# Side-chain swaps in a nanobody against a maltose O-acetyltransferase domain protein

The starting design is a 113-residue nanobody, modelled with all three CDR loops against a maltose O-acetyltransferase domain protein from Lactobacillaceae.

Target sequence: MTILNNVLIGMEKRGKRAGIPLIGSKVHIASGAVIVGKVKIGNNVLIAANSFVNFDVPDNSIVIGNKIIKNDKATDSYI

Starting nanobody: EVQLVESGGGVVQPGGSLRLSCVASRIGYRFGLMAWYRQTPGNQRDWLATILKDGDADYADSVKGRFTVSRDNAKNTVYLQMNSLRPEDTALYYCRDELTAYWGQGTLVTVSS

The predicted pose of the binder on its target:
Amino acid sequence: MTILNNVLIGMEKRGKRAGIPLIGSKVHIASGAVIVGKVKIGNNVLIAANSFVNFDVPDNSIVIGNKIIKNDKATDSYI
Amino acid sequence: EVQLVESGGGVVQPGGSLRLSCVASRIGYRFGLMAWYRQTPGNQRDWLATILKDGDADYADSVKGRFTVSRDNAKNTVYLQMNSLRPEDTALYYCRDELTAYWGQGTLVTVSS
Repeated sequence: MTILNNVLIGMEKRGKRAGIPLIGSKVHIASGAVIVGKVKIGNNVLIAANSFVNFDVPDNSIVIGNKIIKNDKATDSYI
Repeated sequence: EVQLVESGGGVVQPGGSLRLSCVASRIGYRFGLMAWYRQTPGNQRDWLATILKDGDADYADSVKGRFTVSRDNAKNTVYLQMNSLRPEDTALYYCRDELTAYWGQGTLVTVSS
């Protein structure tokens, strides 16, 4: 897992997503991204800068903002 | 401290083509994951395309088949080739570095008769 500057990985206190994130292998989290609550981040995932993630992300994904793009090479460009 | 600079916008007739360019202001800045967006007045910026370092690209359905993103890593430049332009493609076009969240200033594309 690679985390760039100003990333927040945090707990949610209320709601159906109360809890902390579970994060898989080969995850790259770019600057200013926020991942909060009881969500599952799969394997081989890139989370683009300033994305806000309060949803599950499947394996082999690029997250841009709140959009998921499936991509088998998600982390290859940044490792 | 890095600025992205878009260019290549202009006025074009429906059915026409334009090629946009995006460069970094800092010499030696390496582009990673890059994207193109566009914005019409009163709306949020819409994602159009993303390109990986190796050239693998993904597109929004609204532009798939008409727009092609490409890159020249030796020139540290990203391109958006826009074909079969329509009046609804009129917008301010931006490039963005998806790892650092840097935006360019935008280049205006106007498609009108």

Numbering runs sequentially along each chain, with no antibody scheme. In CDR3, the backbones of Glu98 and Leu99 hydrogen-bond to those of target Ala49 and Ser31, respectively. In CDR1, Leu33 rests on target Tyr78. CDR2 supplies a salt bridge from Asp54 to target Lys73, while framework Trp47 lies against target Lys67 and Ile69.

All structures and effects here are computed, not measured, with each effect judged by comparing predicted interfaces. Every swap is made in the nanobody, on the baseline, meaning the best design so far.

## Design 1: position 98

With tryptophan in place of Glu98, the design ranks lower. The glutamate lies against target Ile64 while its backbone bonds to target Ala49. The variant cannot be placed reliably, perhaps because an indole is too bulky beside that backbone pairing.

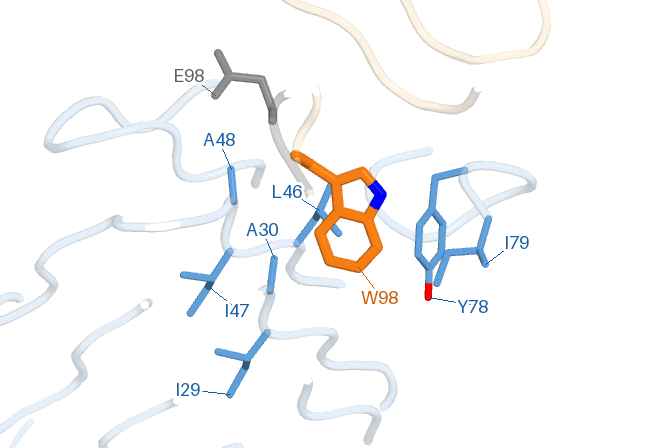
Tryptophan in place of Glu98 near target Ala30, Leu46, Ala48 and Tyr78, with the old side chain gray, the new one orange and target residues blue. In every panel, a dashed line is a polar contact in that particular model; only those that persist from model to model count as bonds in the text.

## Design 2: positions 33 and 58

Arginine in place of Leu33, together with serine in place of Asp58, is predicted to be deleterious. The leucine packs against target Tyr78, and the aspartate meets target Ile69 and hydrogen-bonds to Asn71. No dependable pose emerges, and either swap could be responsible.

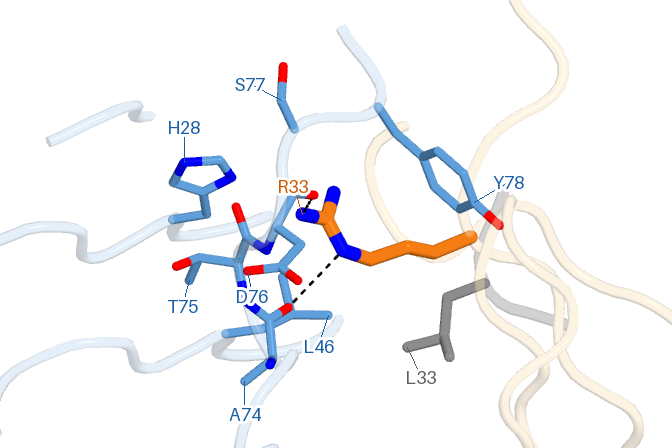
Arginine in place of Leu33, near target Leu46, Ser77 and Tyr78.

## Design 3: positions 32 and 56

Aspartate in place of Gly32 and lysine in place of Asp56 give a design that ranks lower. Both original residues only graze the target, and the new pose is uncertain. Repulsion between the new lysine and target Lys73 is one possible cause.

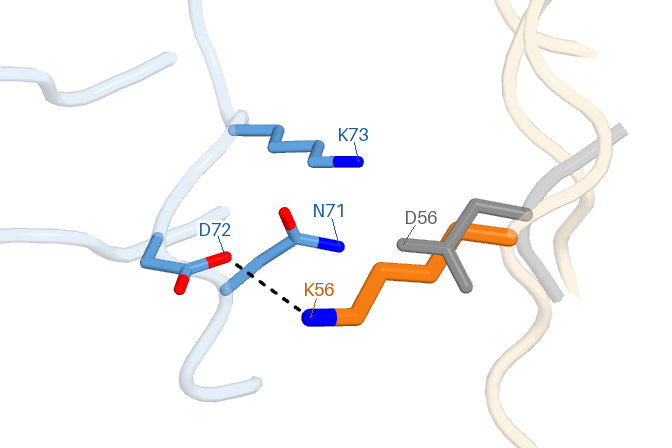
Lysine in place of Asp56, near target Asn71, Asp72 and Lys73.

## Design 4: position 98

Arginine in place of Glu98 is predicted to be deleterious. As with tryptophan, the model finds no convincing arrangement. These two side chains share little except being larger than glutamate, which suggests limited room near target Ala49 and Ile64.

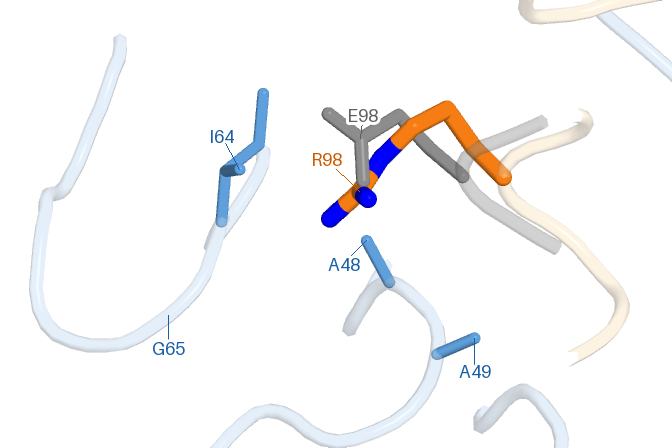
Arginine in place of Glu98, near target Ala48, Ala49 and Ile64.

## Design 5: positions 52 and 54

This design has phenylalanine in place of Leu52 and arginine in place of Asp54, and it ranks lower. Both original residues engage target Lys73, by packing and by a salt bridge. Charge reversal would forfeit that bridge, but the pose is unreliable and the ring may also be at fault.

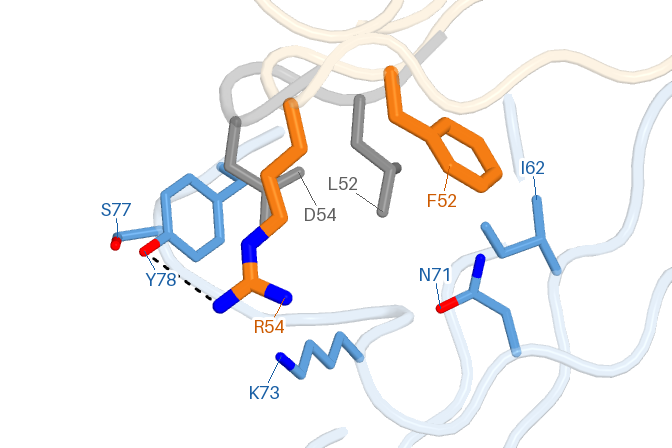
Phenylalanine in place of Leu52 and arginine in place of Asp54, near target Ile62, Asn71 and Lys73.

## Design 6: positions 33 and 99

With valine in place of Leu33 and tyrosine in place of Leu99, the design ranks higher and becomes the baseline. Val33 keeps the packing and backbone hydrogen bond to target Tyr78 and adds target Leu46. Tyr99 retains the backbone pairing with target Ser31 and the packing on Leu46 and Tyr78. It gives up target Ala30 but reaches Leu4 and hydrogen-bonds to His28.

A ring with a polar tip plausibly suits this greasy patch edged by histidine, though the credit belongs to the pair. Nearby, nanobody Arg96 gains a hydrogen bond to the backbone of target Ala49.

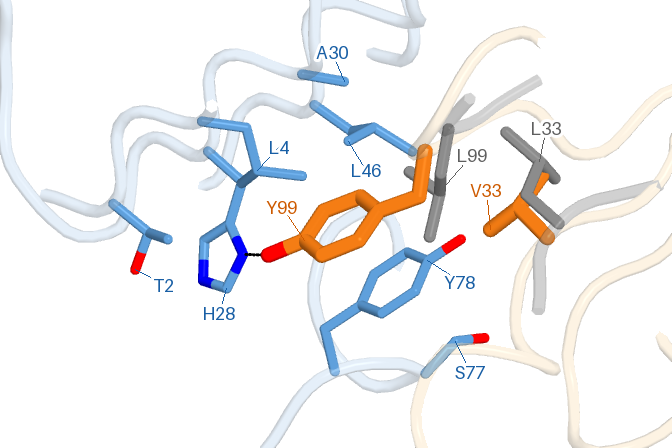
Tyrosine in place of Leu99 and valine in place of Leu33, near target Leu4, His28, Leu46 and Tyr78.

## Design 7: position 33

Methionine in place of Val33 is predicted to be strongly deleterious. Valine fits against target Leu46 and Tyr78, whereas the methionine variant has no trustworthy pose. Both are hydrophobic, so the extra length or loss of branching probably matters.

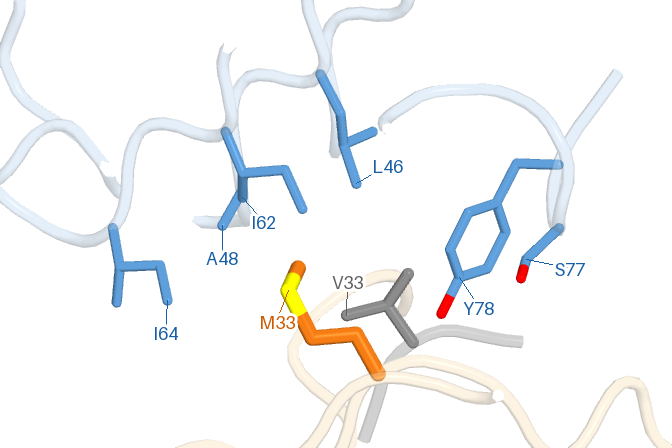
Methionine in place of Val33, near target Leu46, Ala48 and Tyr78.

## Design 8: position 56

Tyrosine in place of Asp56 ranks far lower. In the current baseline, this aspartate hydrogen-bonds to target Asn71 and forms a salt bridge with Lys73. A bulky, neutral ring cannot supply that charge pairing, which may be why the model fails to settle on a pose.

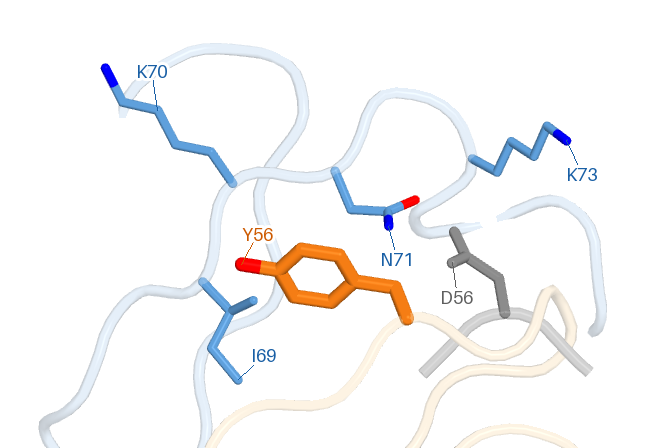
Tyrosine in place of Asp56, near target Ile69, Asn71 and Lys73.

## Design 9: positions 30 and 58

Methionine in place of Arg30, along with phenylalanine in place of Asp58, is predicted to be beneficial, and both carry forward. Met30 packs against target Tyr78, which the arginine only brushed. Phe58 gives up the hydrogen bond to target Asn71 but lies across Ile62, Ile69 and Asn71. Nanobody Leu52 also reaches target Ile62. Better coverage of nonpolar surface is a likely explanation, with each swap's share unknown.

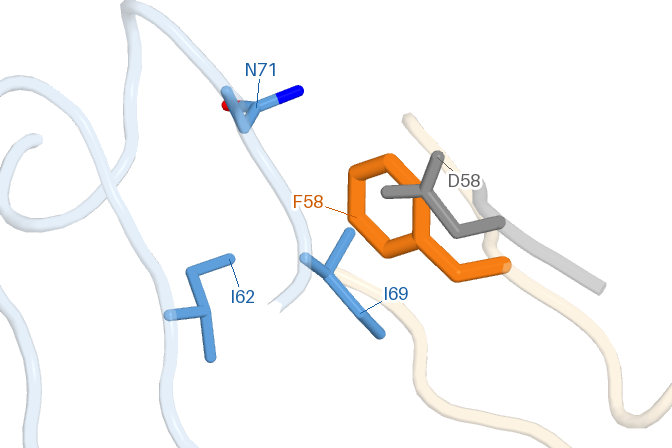
Phenylalanine in place of Asp58, near target Ile62, Ile69 and Asn71.

## Design 10: position 52

Phenylalanine in place of Leu52, this time alone, ranks far lower. Leucine sits against target Ile62 and Lys73, and the variant cannot be positioned with confidence. The space may accommodate a branched aliphatic side chain more easily than a rigid ring.

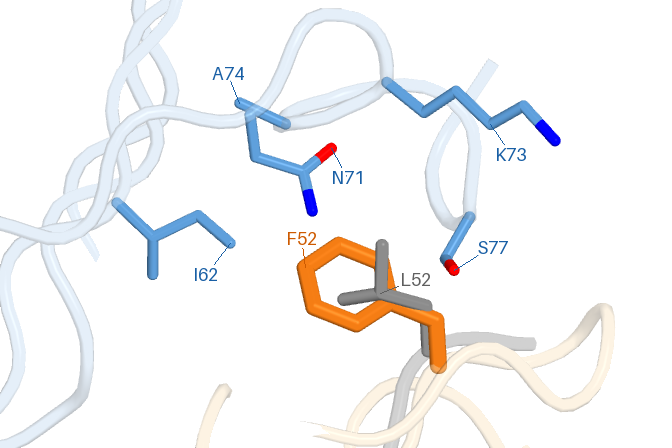
Phenylalanine in place of Leu52, near target Ile62, Lys73 and Ser77.

## Design 11: position 96

With methionine in place of Arg96, the design ranks higher and takes over as the baseline. Arginine packs against target Ala49 and hydrogen-bonds to its backbone, while methionine merely skims Ala49 and Asn50. The contacts do not explain the gain, though removing a partly buried charge could help.

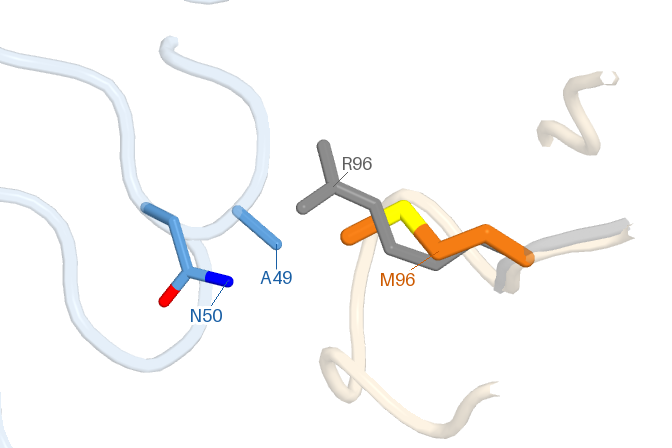
Methionine in place of Arg96, near target Ala49 and Asn50.

## Design 12: positions 58 and 99

Leucine in place of Phe58, combined with phenylalanine in place of Tyr99, is predicted to be deleterious. Leu58 keeps target Ile69 but loses Asn71, and nanobody Leu52 slips off target Ile62. Phe99 preserves the ring's packing and adds target Ala30, but has no hydroxyl to bond with His28. Losses at either site could account for the drop.

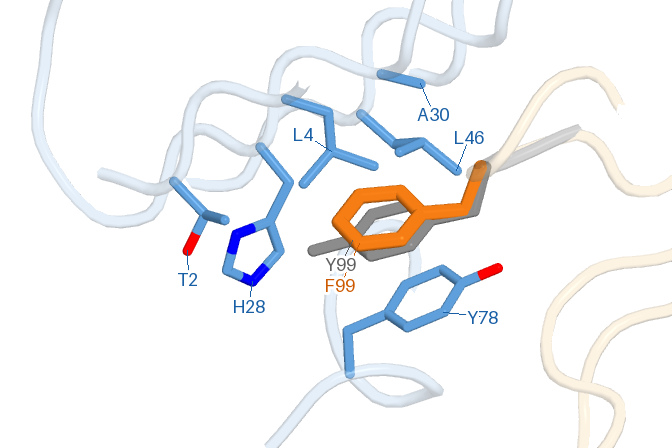
Phenylalanine in place of Tyr99, near target Leu4, His28, Ala30, Leu46 and Tyr78.

## Design 13: position 100

Serine in place of Thr100 is predicted to be neutral, so the baseline keeps threonine. Either residue makes only glancing contact with target Ser31, suggesting that threonine's methyl group contributes little.

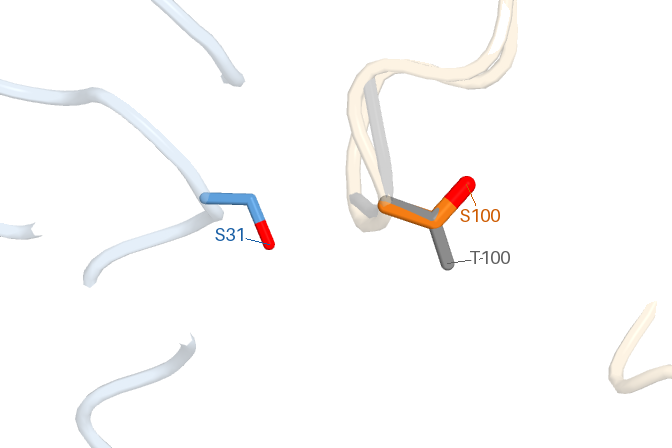
Serine in place of Thr100, beside target Ser31.

## Design 14: positions 98 and 100

Tyrosine in place of Glu98 plus histidine in place of Thr100 ranks far lower, leaving no credible pose. Glu98 now packs against target Ala48 and still pairs with the Ala49 backbone, while Thr100 is peripheral. The result fits the earlier trouble with large residues at 98, although histidine may contribute.

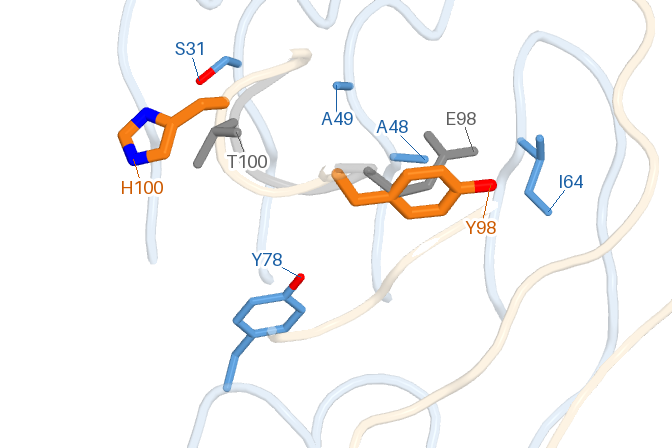
Tyrosine in place of Glu98 and histidine in place of Thr100, near target Ser31, Ala48 and Ala49.

## Design 15: positions 96 and 99

Glutamate in place of Met96 and tryptophan in place of Tyr99 are together predicted to be strongly deleterious. Trp99 holds on to target Leu4, Tyr78 and the backbone bonds with Ser31, but loses His28 and Leu46. Glu96, like methionine, hardly meets the target. A poorly fitting ring, an unpartnered charge or both could be the cause.

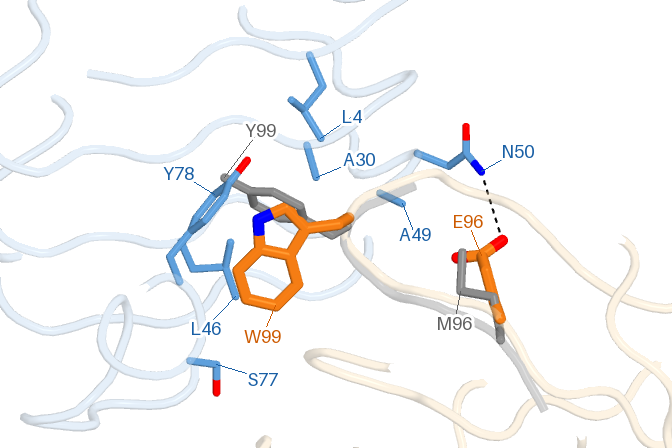
Tryptophan in place of Tyr99 and glutamate in place of Met96, near target Leu4, Leu46, Ala49 and Tyr78.

## Design 16: position 32

Alanine in place of Gly32 ranks far lower. The added methyl packs against target Tyr78, and nanobody Tyr99 gains a backbone hydrogen bond to target His28. However, nanobody Val33 stops packing on target Tyr78, and nanobody Lys53 loses its hold on target Ser77. The new contact seems to come at the cost of shifting its neighbours.

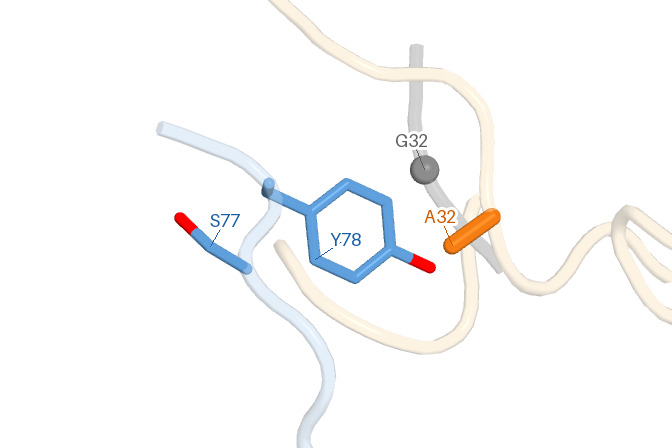
Alanine in place of Gly32, near target Ser77 and Tyr78.

## Design 17: position 101

Leucine in place of Ala101 is predicted to be highly deleterious. Alanine sits just at the edge of target Ser31, Ala49 and Asn50. The leucine variant yields no reliable complex, so this light contact may reflect tight clearance with little space to fill.

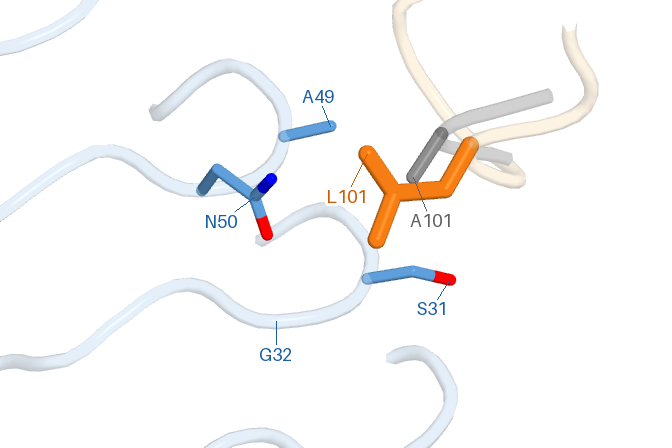
Leucine in place of Ala101, near target Ser31, Gly32, Ala49 and Asn50.

## Design 18: positions 32 and 99

With arginine in place of Gly32 and leucine in place of Tyr99, the design ranks lower. Arg32 hydrogen-bonds to the backbone of target Tyr78. Leu99 keeps target Ser31, Leu46 and Tyr78 but falls short of Leu4 and His28, and nanobody Val33 lets go of target Tyr78. These losses appear to outweigh the new bond.

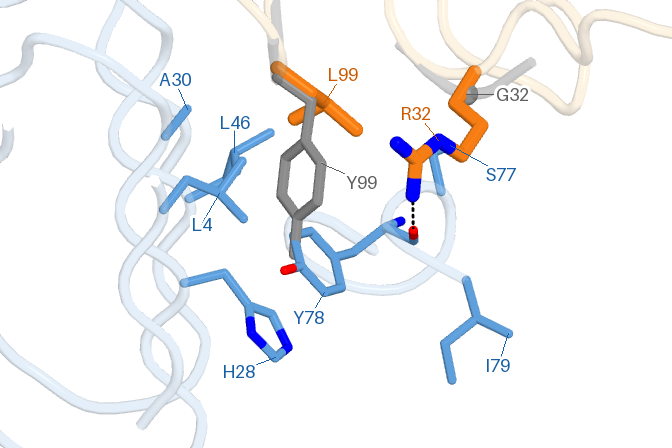
Leucine in place of Tyr99 and arginine in place of Gly32, near target Leu4, His28, Leu46 and Tyr78.

## Design 19: position 99

On its own, leucine in place of Tyr99 ranks far lower. Target Leu4 and His28 are again lost, and nanobody Val33 detaches from target Leu46 and Tyr78. A new hydrogen bond from nanobody Lys53 to the backbone of target Ile79 does not compensate. Tyrosine therefore seems to support its neighbours' packing as well as its own. The milder drop in design 18 hints that Arg32 partly offsets its loss.

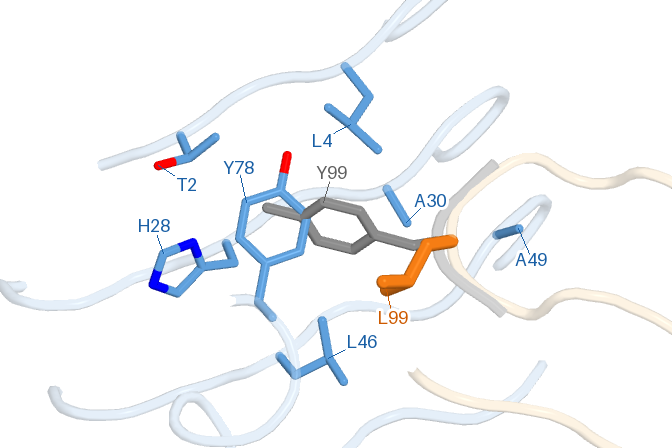
Leucine in place of Tyr99, near target Leu4, His28, Leu46 and Tyr78.

## The final design and what this target wants

The best overall is design 11, which carries Met30, Val33, Phe58, Met96 and Tyr99. It ranks far higher than the start, and its interface is predicted with moderate confidence.

Final sequence: EVQLVESGGGVVQPGGSLRLSCVASRIGYMFGVMAWYRQTPGNQRDWLATILKDGDAFYADSVKGRFTVSRDNAKNTVYLQMNSLRPEDTALYYCMDEYTAYWGQGTLVTVSS

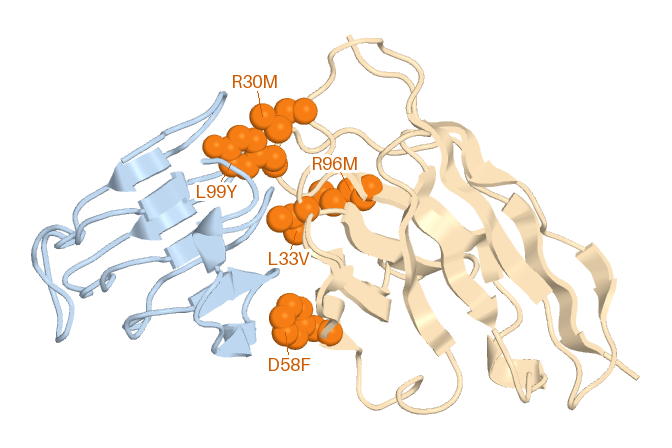
The final complex, with the target pale blue, the nanobody pale orange and side chains that differ from the start as orange spheres.

The predictions favor tyrosine at nanobody position 99, covering target Leu4, Leu46 and Tyr78 and hydrogen-bonding to His28. Compact Val33 and flexible Met30 add packing around target Tyr78. Backbone bonds from nanobody Glu98 and Tyr99 to target Ala49 and Ser31 hold CDR3 in place, and neutral methionine is preferred to arginine at 96.

On the CDR2 side, the favored arrangement covers target Ile62, Ile64 and Ile69 with nanobody Thr50, Leu52, Phe58 and framework Trp47. Acidic side chains at 54 and 56 pair with target Lys73, while nanobody Lys53 holds target Ser77. Met30, Val33 and Phe58 each entered as half of a pair, so their individual contributions are less certain.

The predictions argue against bulky residues at 98 and 101, methionine at 33, phenylalanine at 52, alanine at 32, leucine at 99 and giving up the acid at 56. Light contact is no guarantee of spare room: position 100 tolerates the smaller serine, but enlarging Gly32 to alanine or Ala101 to leucine is predicted to be very costly.